# A nanobody against a Flavobacterium host attachment protein

Let's begin with the starting design, a nanobody of 121 residues, and see how it sits on its target, a host attachment protein from Flavobacterium (possibly just one domain of it).

The target: METAKKIGICMDAASAHVIRFLMEPSEIVTVKSEFTKEEEENAMRKGESHMHNKEQHMQKEYYKELGDIILNYNEVILFGPTNAKAELFNLLKEDNRFSKIKIEMKETDKMNHDQQLSYVQSYFSNTRPTA

The starting nanobody: QVQLVETGGGSVQAGDSLTLSCAASERIDSLFSIGWYRQVPGKEREPVAALFLLNGVTNYADSVEGRFTISRDNAKNTMYLRMSSLKPEDTAVYYCAAYRSLSRGKLTPYWGQGTQVTVSS

This is the structural model for those sequences.
């Protein structure tokens, strides 16, 4: 069975839910920022000082992981309630490897998993190539 | 846990229409999606049509688009596949399917036992 060439990514700075567009429903694949994981552990321990440079490095690795996924697809819709999708988009548009991938962004409110799955189906099912 | 029973299969001639039905043991409104698949012996089961219940979006395989229509009747707890302009290539066992949403974006599929559709030249 051929892999779908279209995905949706519902994301913020902490995690991303990657959803393949298939005729049948597909499960959500979650990518988490290492900063978010470390932040949760630190909240349990209390008192660890924040380091801005470490945060930037972990965000860069998170976006790189998402970019690696996106390289397998022809069309991508980035959605979610925060600026993280715009940060990812700007990083990717400066990289020639992504020049032939159609990447769009949509600002959305927070969505539960069913809403995210349904959003991806609606977005790509209502998008048809011009003949 | 969801039980699905297909009916309406049979033998027809090319150009005919046929409607398949699938009765569900649970309310269709409680499911994430419903759909139809088909299988020719020796080949993998392939998706034919899907209906996503939260927003009503439908998808169809390219080979059946414009000829087949998925629908449902919530009062009868039944989904349908109306097939028109049938071709010999549509000959297959047709299965209805449903997906229940679980936590963390996982989906659980349920399958009917299938009904044969045979289209003669």
């Amino acid at each position: 069975m051929e892999t779908a060439k279209k995905i949706g990514i519902c994301m913020d700075a902490a995690s991303a839910h990657v959803i393949r567009f298939l005729m049948e429903p597909s499960e959500i694949v979650t990518v988490k920022s290492e900063f978010t994981k470390e932040e949760e552990e630190n909240a349990m321990r209390k008192g660890e000082s924040h380091m801005h440079n470490k945060e930037q490095h972990m965000q860069k690795e998170y976006y790189k992981e998402l970019g690696d996924i996106i390289l397998n697809y022809n069309e991508v819709i980035l959605f979610g309630p925060t600026n993280a999708k715009a940060e990812l988009f700007n990083l990717l548009k400066e990289d020639n490897r992504f020049s032939k991938i159609k990447i769009e962004m949509k600002e959305t409110d927070k969505m539960n998993h069913d809403q995210q799955l349904s959003y991806v189906q609606s977005y790509f099912s209502n998008t048809r190539p011009t003949a | 846990q969801v039980q699905l029973v297909e009916t309406g299969g049979g033998s027809v001639q090319a150009g005919d229409s046929l409607t398949l039905s699938c009765a569900a043991s649970e309310r269709i409104d409680s499911l994430f999606s419903i759909g139809w698949y088909r299988q020719v012996p020796g080949k993998e089961r392939e998706p034919v049509a899907a209906l996503f219940l939260l927003n009503g979006v439908t998808n169809y395989a390219d080979s059946v688009e414009g000829r087949f229509t998925i629908s449902r009747d919530n009062a009868k707890n039944t989904m349908y596949l109306r097939m028109s302009s049938l071709k010999p290539e549509d000959t297959a066992v047709y299965y209805c399917a449903a997906y229940r949403s679980l936590s963390r974006g996982k989906l659980t599929p349920y399958w009917g036992q299938g009904t044969q559709v045979t289209v003669s030249s």

None of these binders has been made or tested; the structures and binding effects are all predictions. Numbering runs sequentially along each chain, with no antibody scheme.

The nanobody straddles two features of the target: a loop running from L22 to I28, and a helical stretch from H113 to S125. The binder's F32 in CDR1, F52 in CDR2, and Y99 and L107 in CDR3 gather around the target's P25. The rest of CDR2 follows the helix, CDR3 makes hydrogen bonds to the target's I28, H113 and D114, and the framework's Y37 and P47 meet the target's E24 and M23.

We take one variant at a time and compare it with the current lead, the best design so far. Mutations are always in the binder.

## Between the loop and the helix

We start with Y99M, in CDR3, where the tyrosine rests against the target's P25. The computed verdict is that this mutation is detrimental. Methionine still reaches P25, so the difference probably lies in the quality of the contact. A flat aromatic ring stacks well against proline, and a flexible chain may be a poorer substitute.

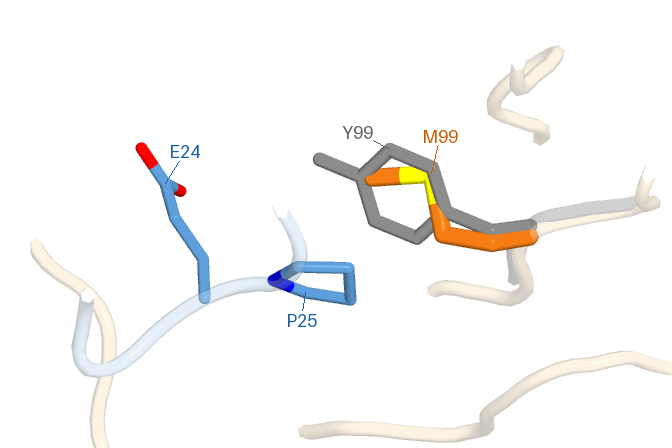
Y99M beside the target's E24 and P25, with the old side chain in gray, the new one in orange and the target's residues in blue. The close-ups each come from a single predicted structure, whose polar contacts are dashed; the text goes by what most predictions agree on, which may be fewer bonds.

Over in CDR2, L54I changes a leucine that lies against Q115 and S118 of the target helix. By the model's reckoning, this variant is a far weaker binder than the current lead. It cannot be placed on the target with confidence, so we have no new contacts to read. Isoleucine is just as hydrophobic but branches next to the backbone, which may suit this CDR2 turn poorly.

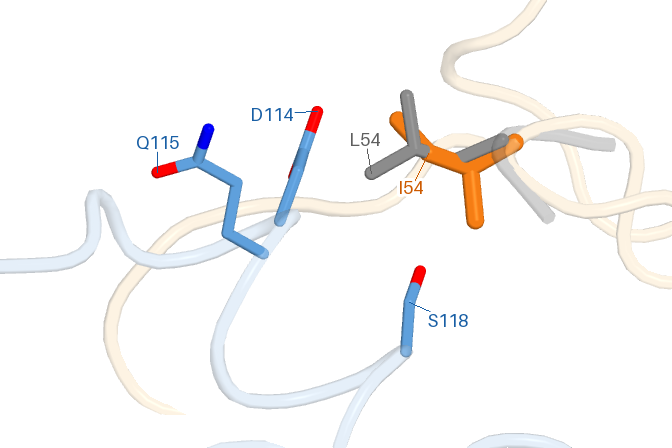
L54I, laid onto the earlier design's pose, with the target's D114, Q115 and S118.

Back at the tyrosine on the target's P25, we try Y99W. The modelled interface is about as stable as before. Tryptophan keeps P25 and extends to the target's E24, while the binder's R104 loses its backbone hydrogen bond to the target's H113. This fits the idea that position 99 likes a ring, but we keep the starting design.

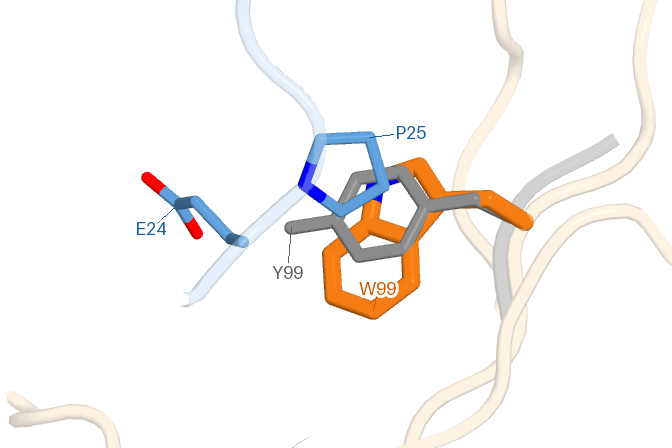
Y99W with the target's E24 and P25.

Now take F32T/G105H. The phenylalanine touches the target's P25, D114 and L117, and the glycine's backbone hydrogen-bonds to the target's I28 and H113. With both mutations, the binder is expected to bind far worse. T32 only grazes D114 and L117, and H105 only brushes E27, I28 and H113. The binder's S101 also loses its bond to D114, though its N55 gains contact with the target's S118. Lost hydrophobic bulk or a crowded CDR3 backbone could be responsible, and we cannot separate the two.

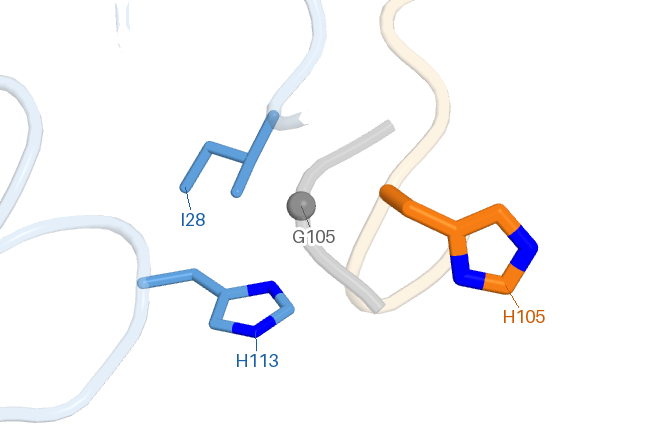
G105H, one mutation of the pair, with the target's I28 and H113.

S33A removes a hydroxyl from a CDR1 residue that just skims the target's P25. The prediction comes back as beneficial. Alanine's own contact is equally light, but its surroundings shift. The binder's F52 gains the target's L117, N59 hydrogen-bonds to the backbone of the target's M23, and the backbone of L102 bonds to the target's D114. The bond from R104 to the target's H113 goes. Perhaps a small nonpolar residue lets its neighbours settle more closely around the proline. S33A becomes the current lead.

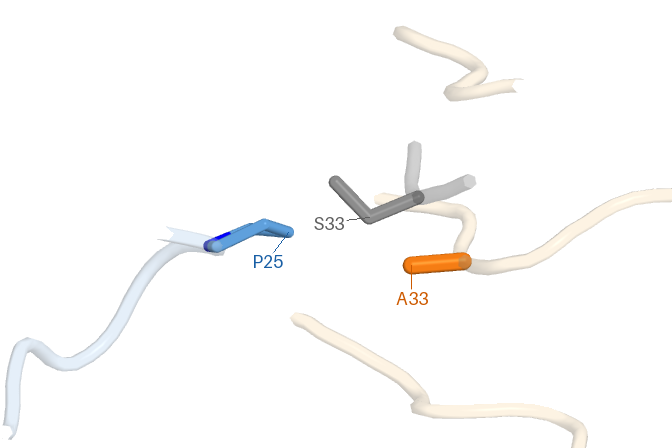
S33A with the target's P25.

K106R changes a CDR3 lysine that has only a glancing contact with the target's E27. In the model, this variant binds as well as the current lead. Arginine keeps the positive charge and stays just as loosely associated with E27, so there is little to distinguish them, and we keep lysine.

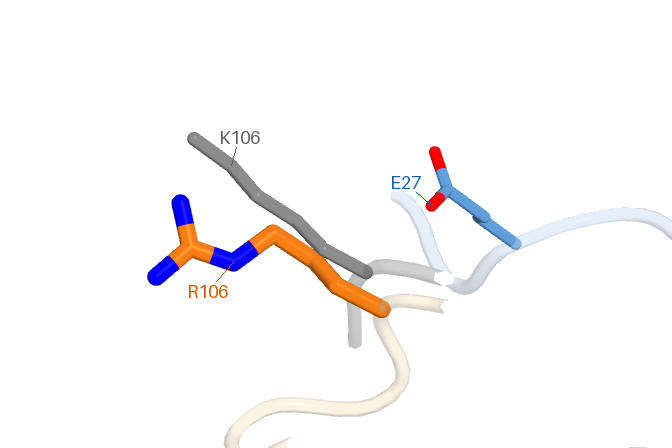
K106R with the target's E27.

Next is F32L/Y99W. In the current lead, F32 leans on the target's D114 and L117, and Y99 on P25. The interface after these mutations is predicted to be more stable. L32 touches P25 and D114, W99 covers E24 and P25, and the binder's L107 picks up the target's E27. Meanwhile, the binder's Y37 lets go of E24, and its L102 of L117. Tryptophan alone made no clear difference earlier, which points toward the leucine, although the background has since changed. We carry both forward, together with S33A.

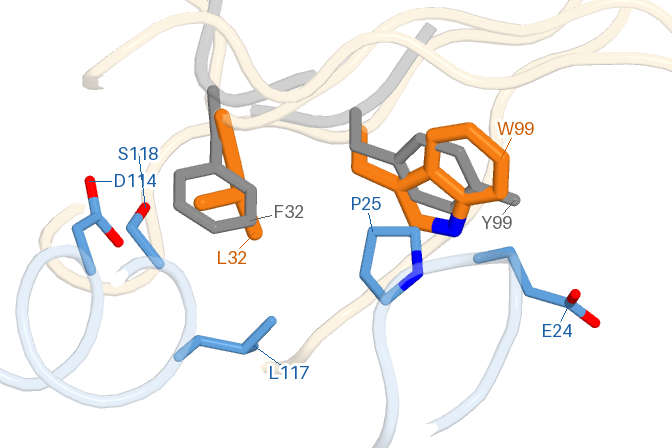
F32L/Y99W with the target's E24, P25, D114, L117 and S118.

## CDR2 and the edges of the site

L54S returns to the leucine on the target's Q115 and S118. With this mutation, we expect the binder to bind worse. Serine makes only faint contact with D114, Q115 and S118, probably because it is too short to cover the helix surface as leucine does.

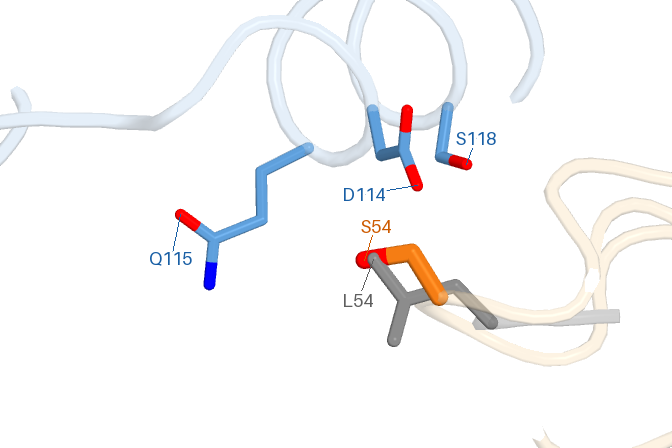
L54S with the target's D114, Q115 and S118.

Two residues along, G56D replaces a glycine with no lasting contact with the target. The calculation finds it inconsequential. Aspartate makes no lasting contact either, so the added charge apparently has nothing on the target to attract or repel. We keep glycine.

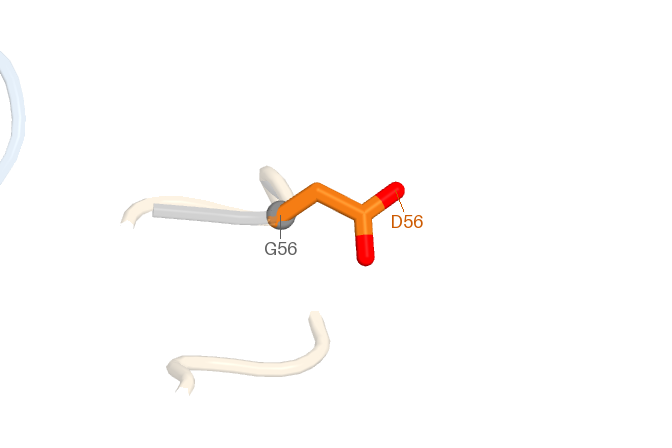
G56D, with no target residue close enough to be drawn.

In L31F/K106R, neither original residue has a consistent hold on the target in the current lead. The model rates this variant level with that lead. F31 stays clear of the target, and R106 brushes its E27. Around them, CDR3 trades contacts: the backbones of G105 and L107 gain hydrogen bonds to the target's I28, H113 and E27, while L102 loses H113 and D114. The binder's F52 also loses the target's L117. Gains and losses seem to cancel, and the lead stands.

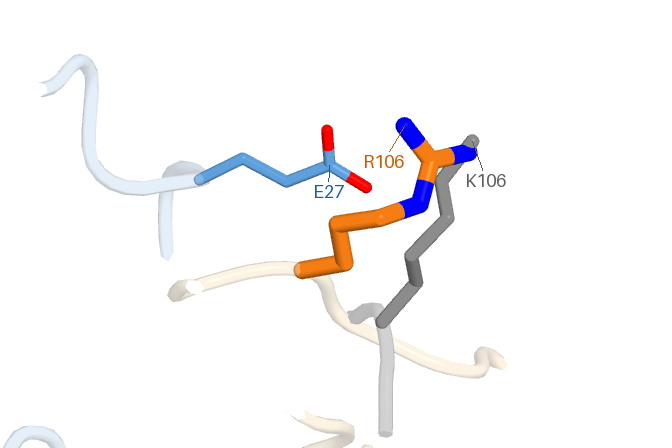
K106R, from the L31F/K106R variant, with the target's E27.

## Around the target's P25

L32F/F52W enlarges two residues. L32 touches the target's P25 and D114, while F52 spans E24, P25, L117 and Q121. The modelled interface is far less stable. Yet F32 adds L117, and W52 keeps all four partners and hydrogen-bonds to the backbone of the target's M23. The binder's N59 loses its own bond to that backbone and takes over from V57 against the target's Q121. These contacts don't explain so large a drop. Two bigger rings may crowd the space around P25, but we cannot blame either alone.

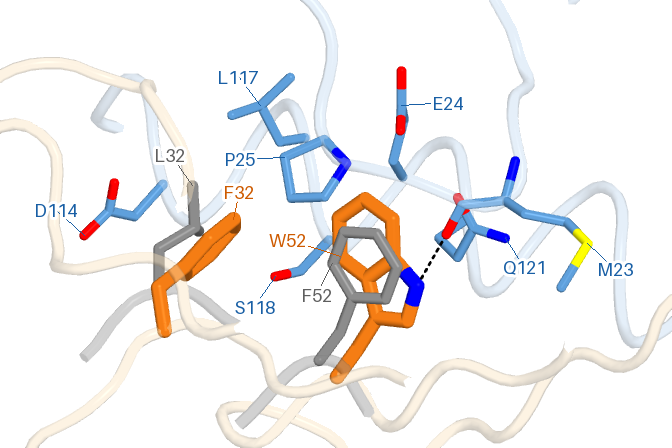
L32F/F52W with the target's M23, E24, P25, D114, L117, S118 and Q121.

W99Y reverses the mutation that put tryptophan over the target's E24 and P25. With tyrosine back, the binder is expected to bind equally well. Y99 keeps P25, and the binder's Y37 recovers its contact and hydrogen bond with E24, so each arrangement has a way of engaging that glutamate. This also isolates F32L, which looks like the source of the earlier pair's gain, perhaps through a better fit beside the proline. W99 stays in the lead.

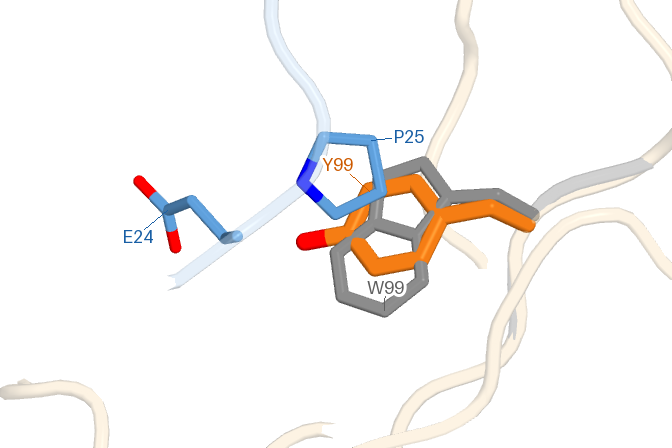
W99Y with the target's E24 and P25.

## CDR3 and CDR2 along the loop and helix

K106R/P109T changes two CDR3 residues that have no persistent contact with the target. The computed effect is negligible. T109 remains out of contact, but R106 now lies against the target's E27 and forms a salt bridge. The binder's L32, Y37 and G105 gain interactions, while F52 and L102 lose some. A salt bridge at an exposed edge competes with water, which may be why we see no net benefit. The lead is unchanged.

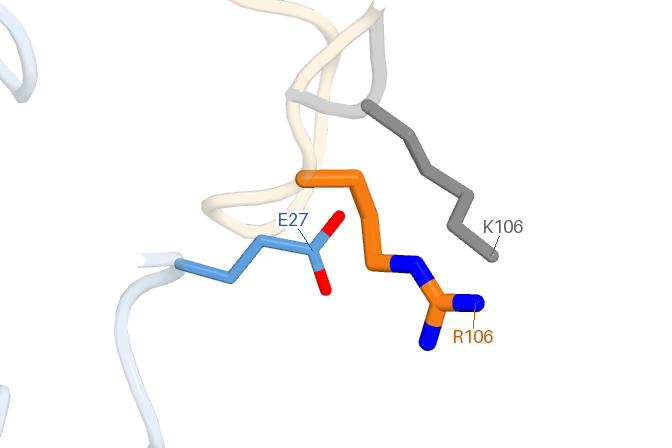
K106R, from the K106R/P109T variant, with the target's E27.

L54N puts an amide in place of the leucine on the target's Q115 and S118. The model makes this a weaker binder than the current lead. Asparagine keeps S118 but loses Q115. Taken with serine and isoleucine, this suggests that the position needs both leucine's nonpolar surface and its particular shape.

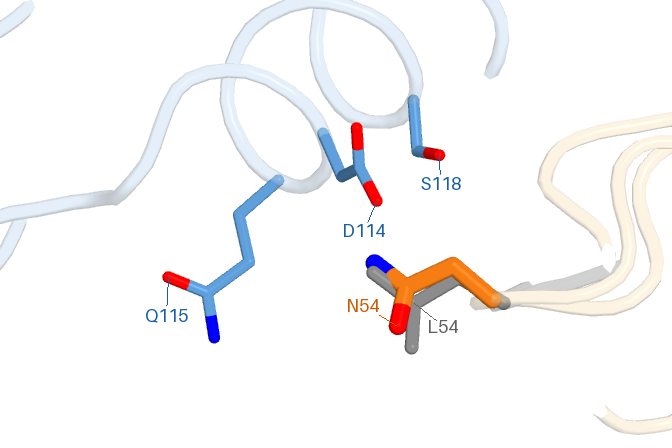
L54N with the target's D114, Q115 and S118.

F52V shrinks the ring that touches the target's E24, P25, L117 and Q121. The predicted interface is much less stable, and the model finds no reliable placement for the binder. Valine is presumably too short to bridge the target's loop and helix.

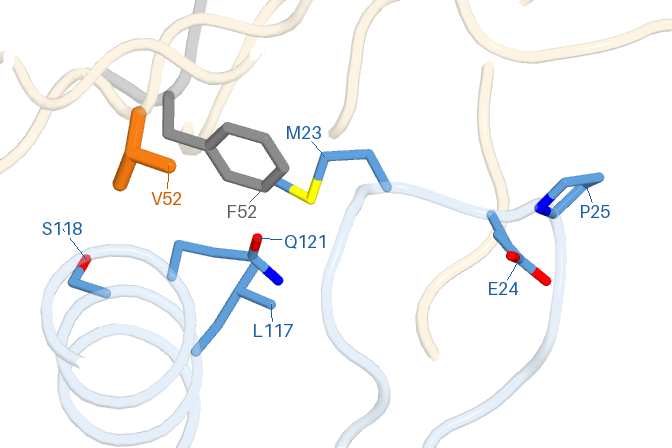
F52V with the target's M23, E24, P25, L117, S118 and Q121.

L102F changes a CDR3 leucine that rests on the target's H113 and bonds through its backbone to D114. Binding is expected to stay about the same. Phenylalanine keeps that bond and spreads across the target's I28, H113, D114 and L117, while the binder's L32 also gains L117. The extra contact brings no clear advantage, for reasons the structure doesn't reveal, so we keep leucine.

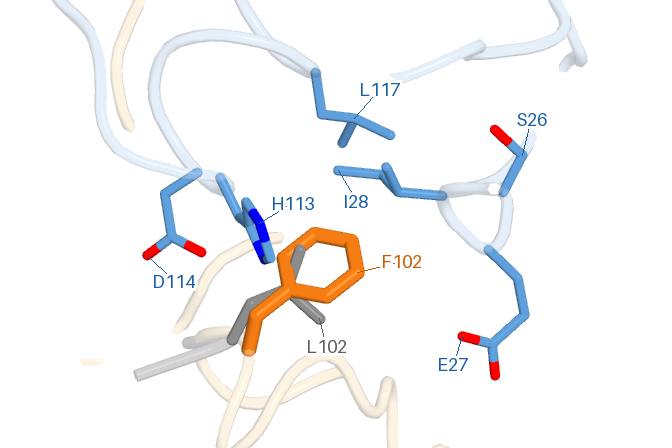
L102F with the target's S26, E27, I28, H113, D114 and L117.

F52L swaps the ring spanning the target's E24, P25, L117 and Q121 for an aliphatic side chain. The computed verdict is strongly detrimental. Leucine holds only Q121, and although the binder's Y37 regains its hydrogen bond and contact with E24, that does not compensate. As with valine, hydrophobicity seems insufficient without the breadth of the ring.

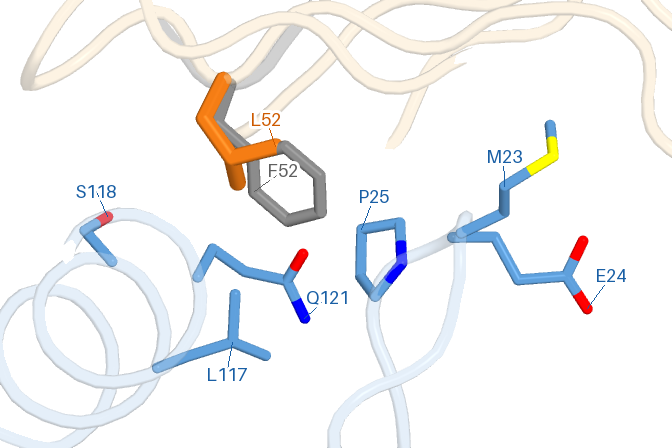
F52L with the target's M23, E24, P25, L117, S118 and Q121.

## The interface as a whole

The best design overall is F32L/S33A/Y99W. It is predicted to bind far better than the start, and its interface is modelled with confidence.

Its sequence: QVQLVETGGGSVQAGDSLTLSCAASERIDSLLAIGWYRQVPGKEREPVAALFLLNGVTNYADSVEGRFTISRDNAKNTMYLRMSSLKPEDTAVYYCAAWRSLSRGKLTPYWGQGTQVTVSS

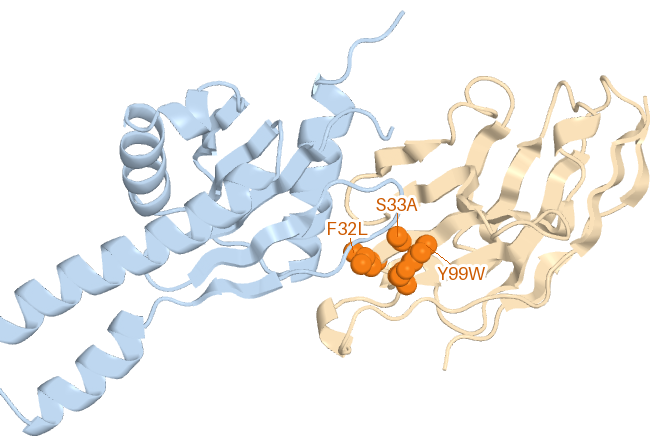
The final complex, with the target in pale blue, the binder in pale orange and the side chains that differ from the start as orange spheres.

So what does this target want? The predictions favor a well-fitted nonpolar cluster around its P25, tying its loop to its helix. On the binder, that means phenylalanine at 52, leucine at 32, alanine at 33 and an aromatic ring at 99, either tyrosine or tryptophan. They also favor leucine at 54, against the target's Q115 and S118.

Around that core, the binder's N55 and N59 hydrogen-bond to the target's M23, S118, Q121 and S125, and its S101 and L102 to D114. The side chains at 55, 59 and 101 are never varied here, so their importance is untested. The substitutions tried at 31, 56, 102, 106 and 109 make little predicted difference.

The predictions argue against smaller aliphatic residues at 52, methionine at 99, and isoleucine or small polar residues at 54, as well as the pairs F32T/G105H and L32F/F52W. Above all, they favor a good fit around P25 over additional contacts at the rim.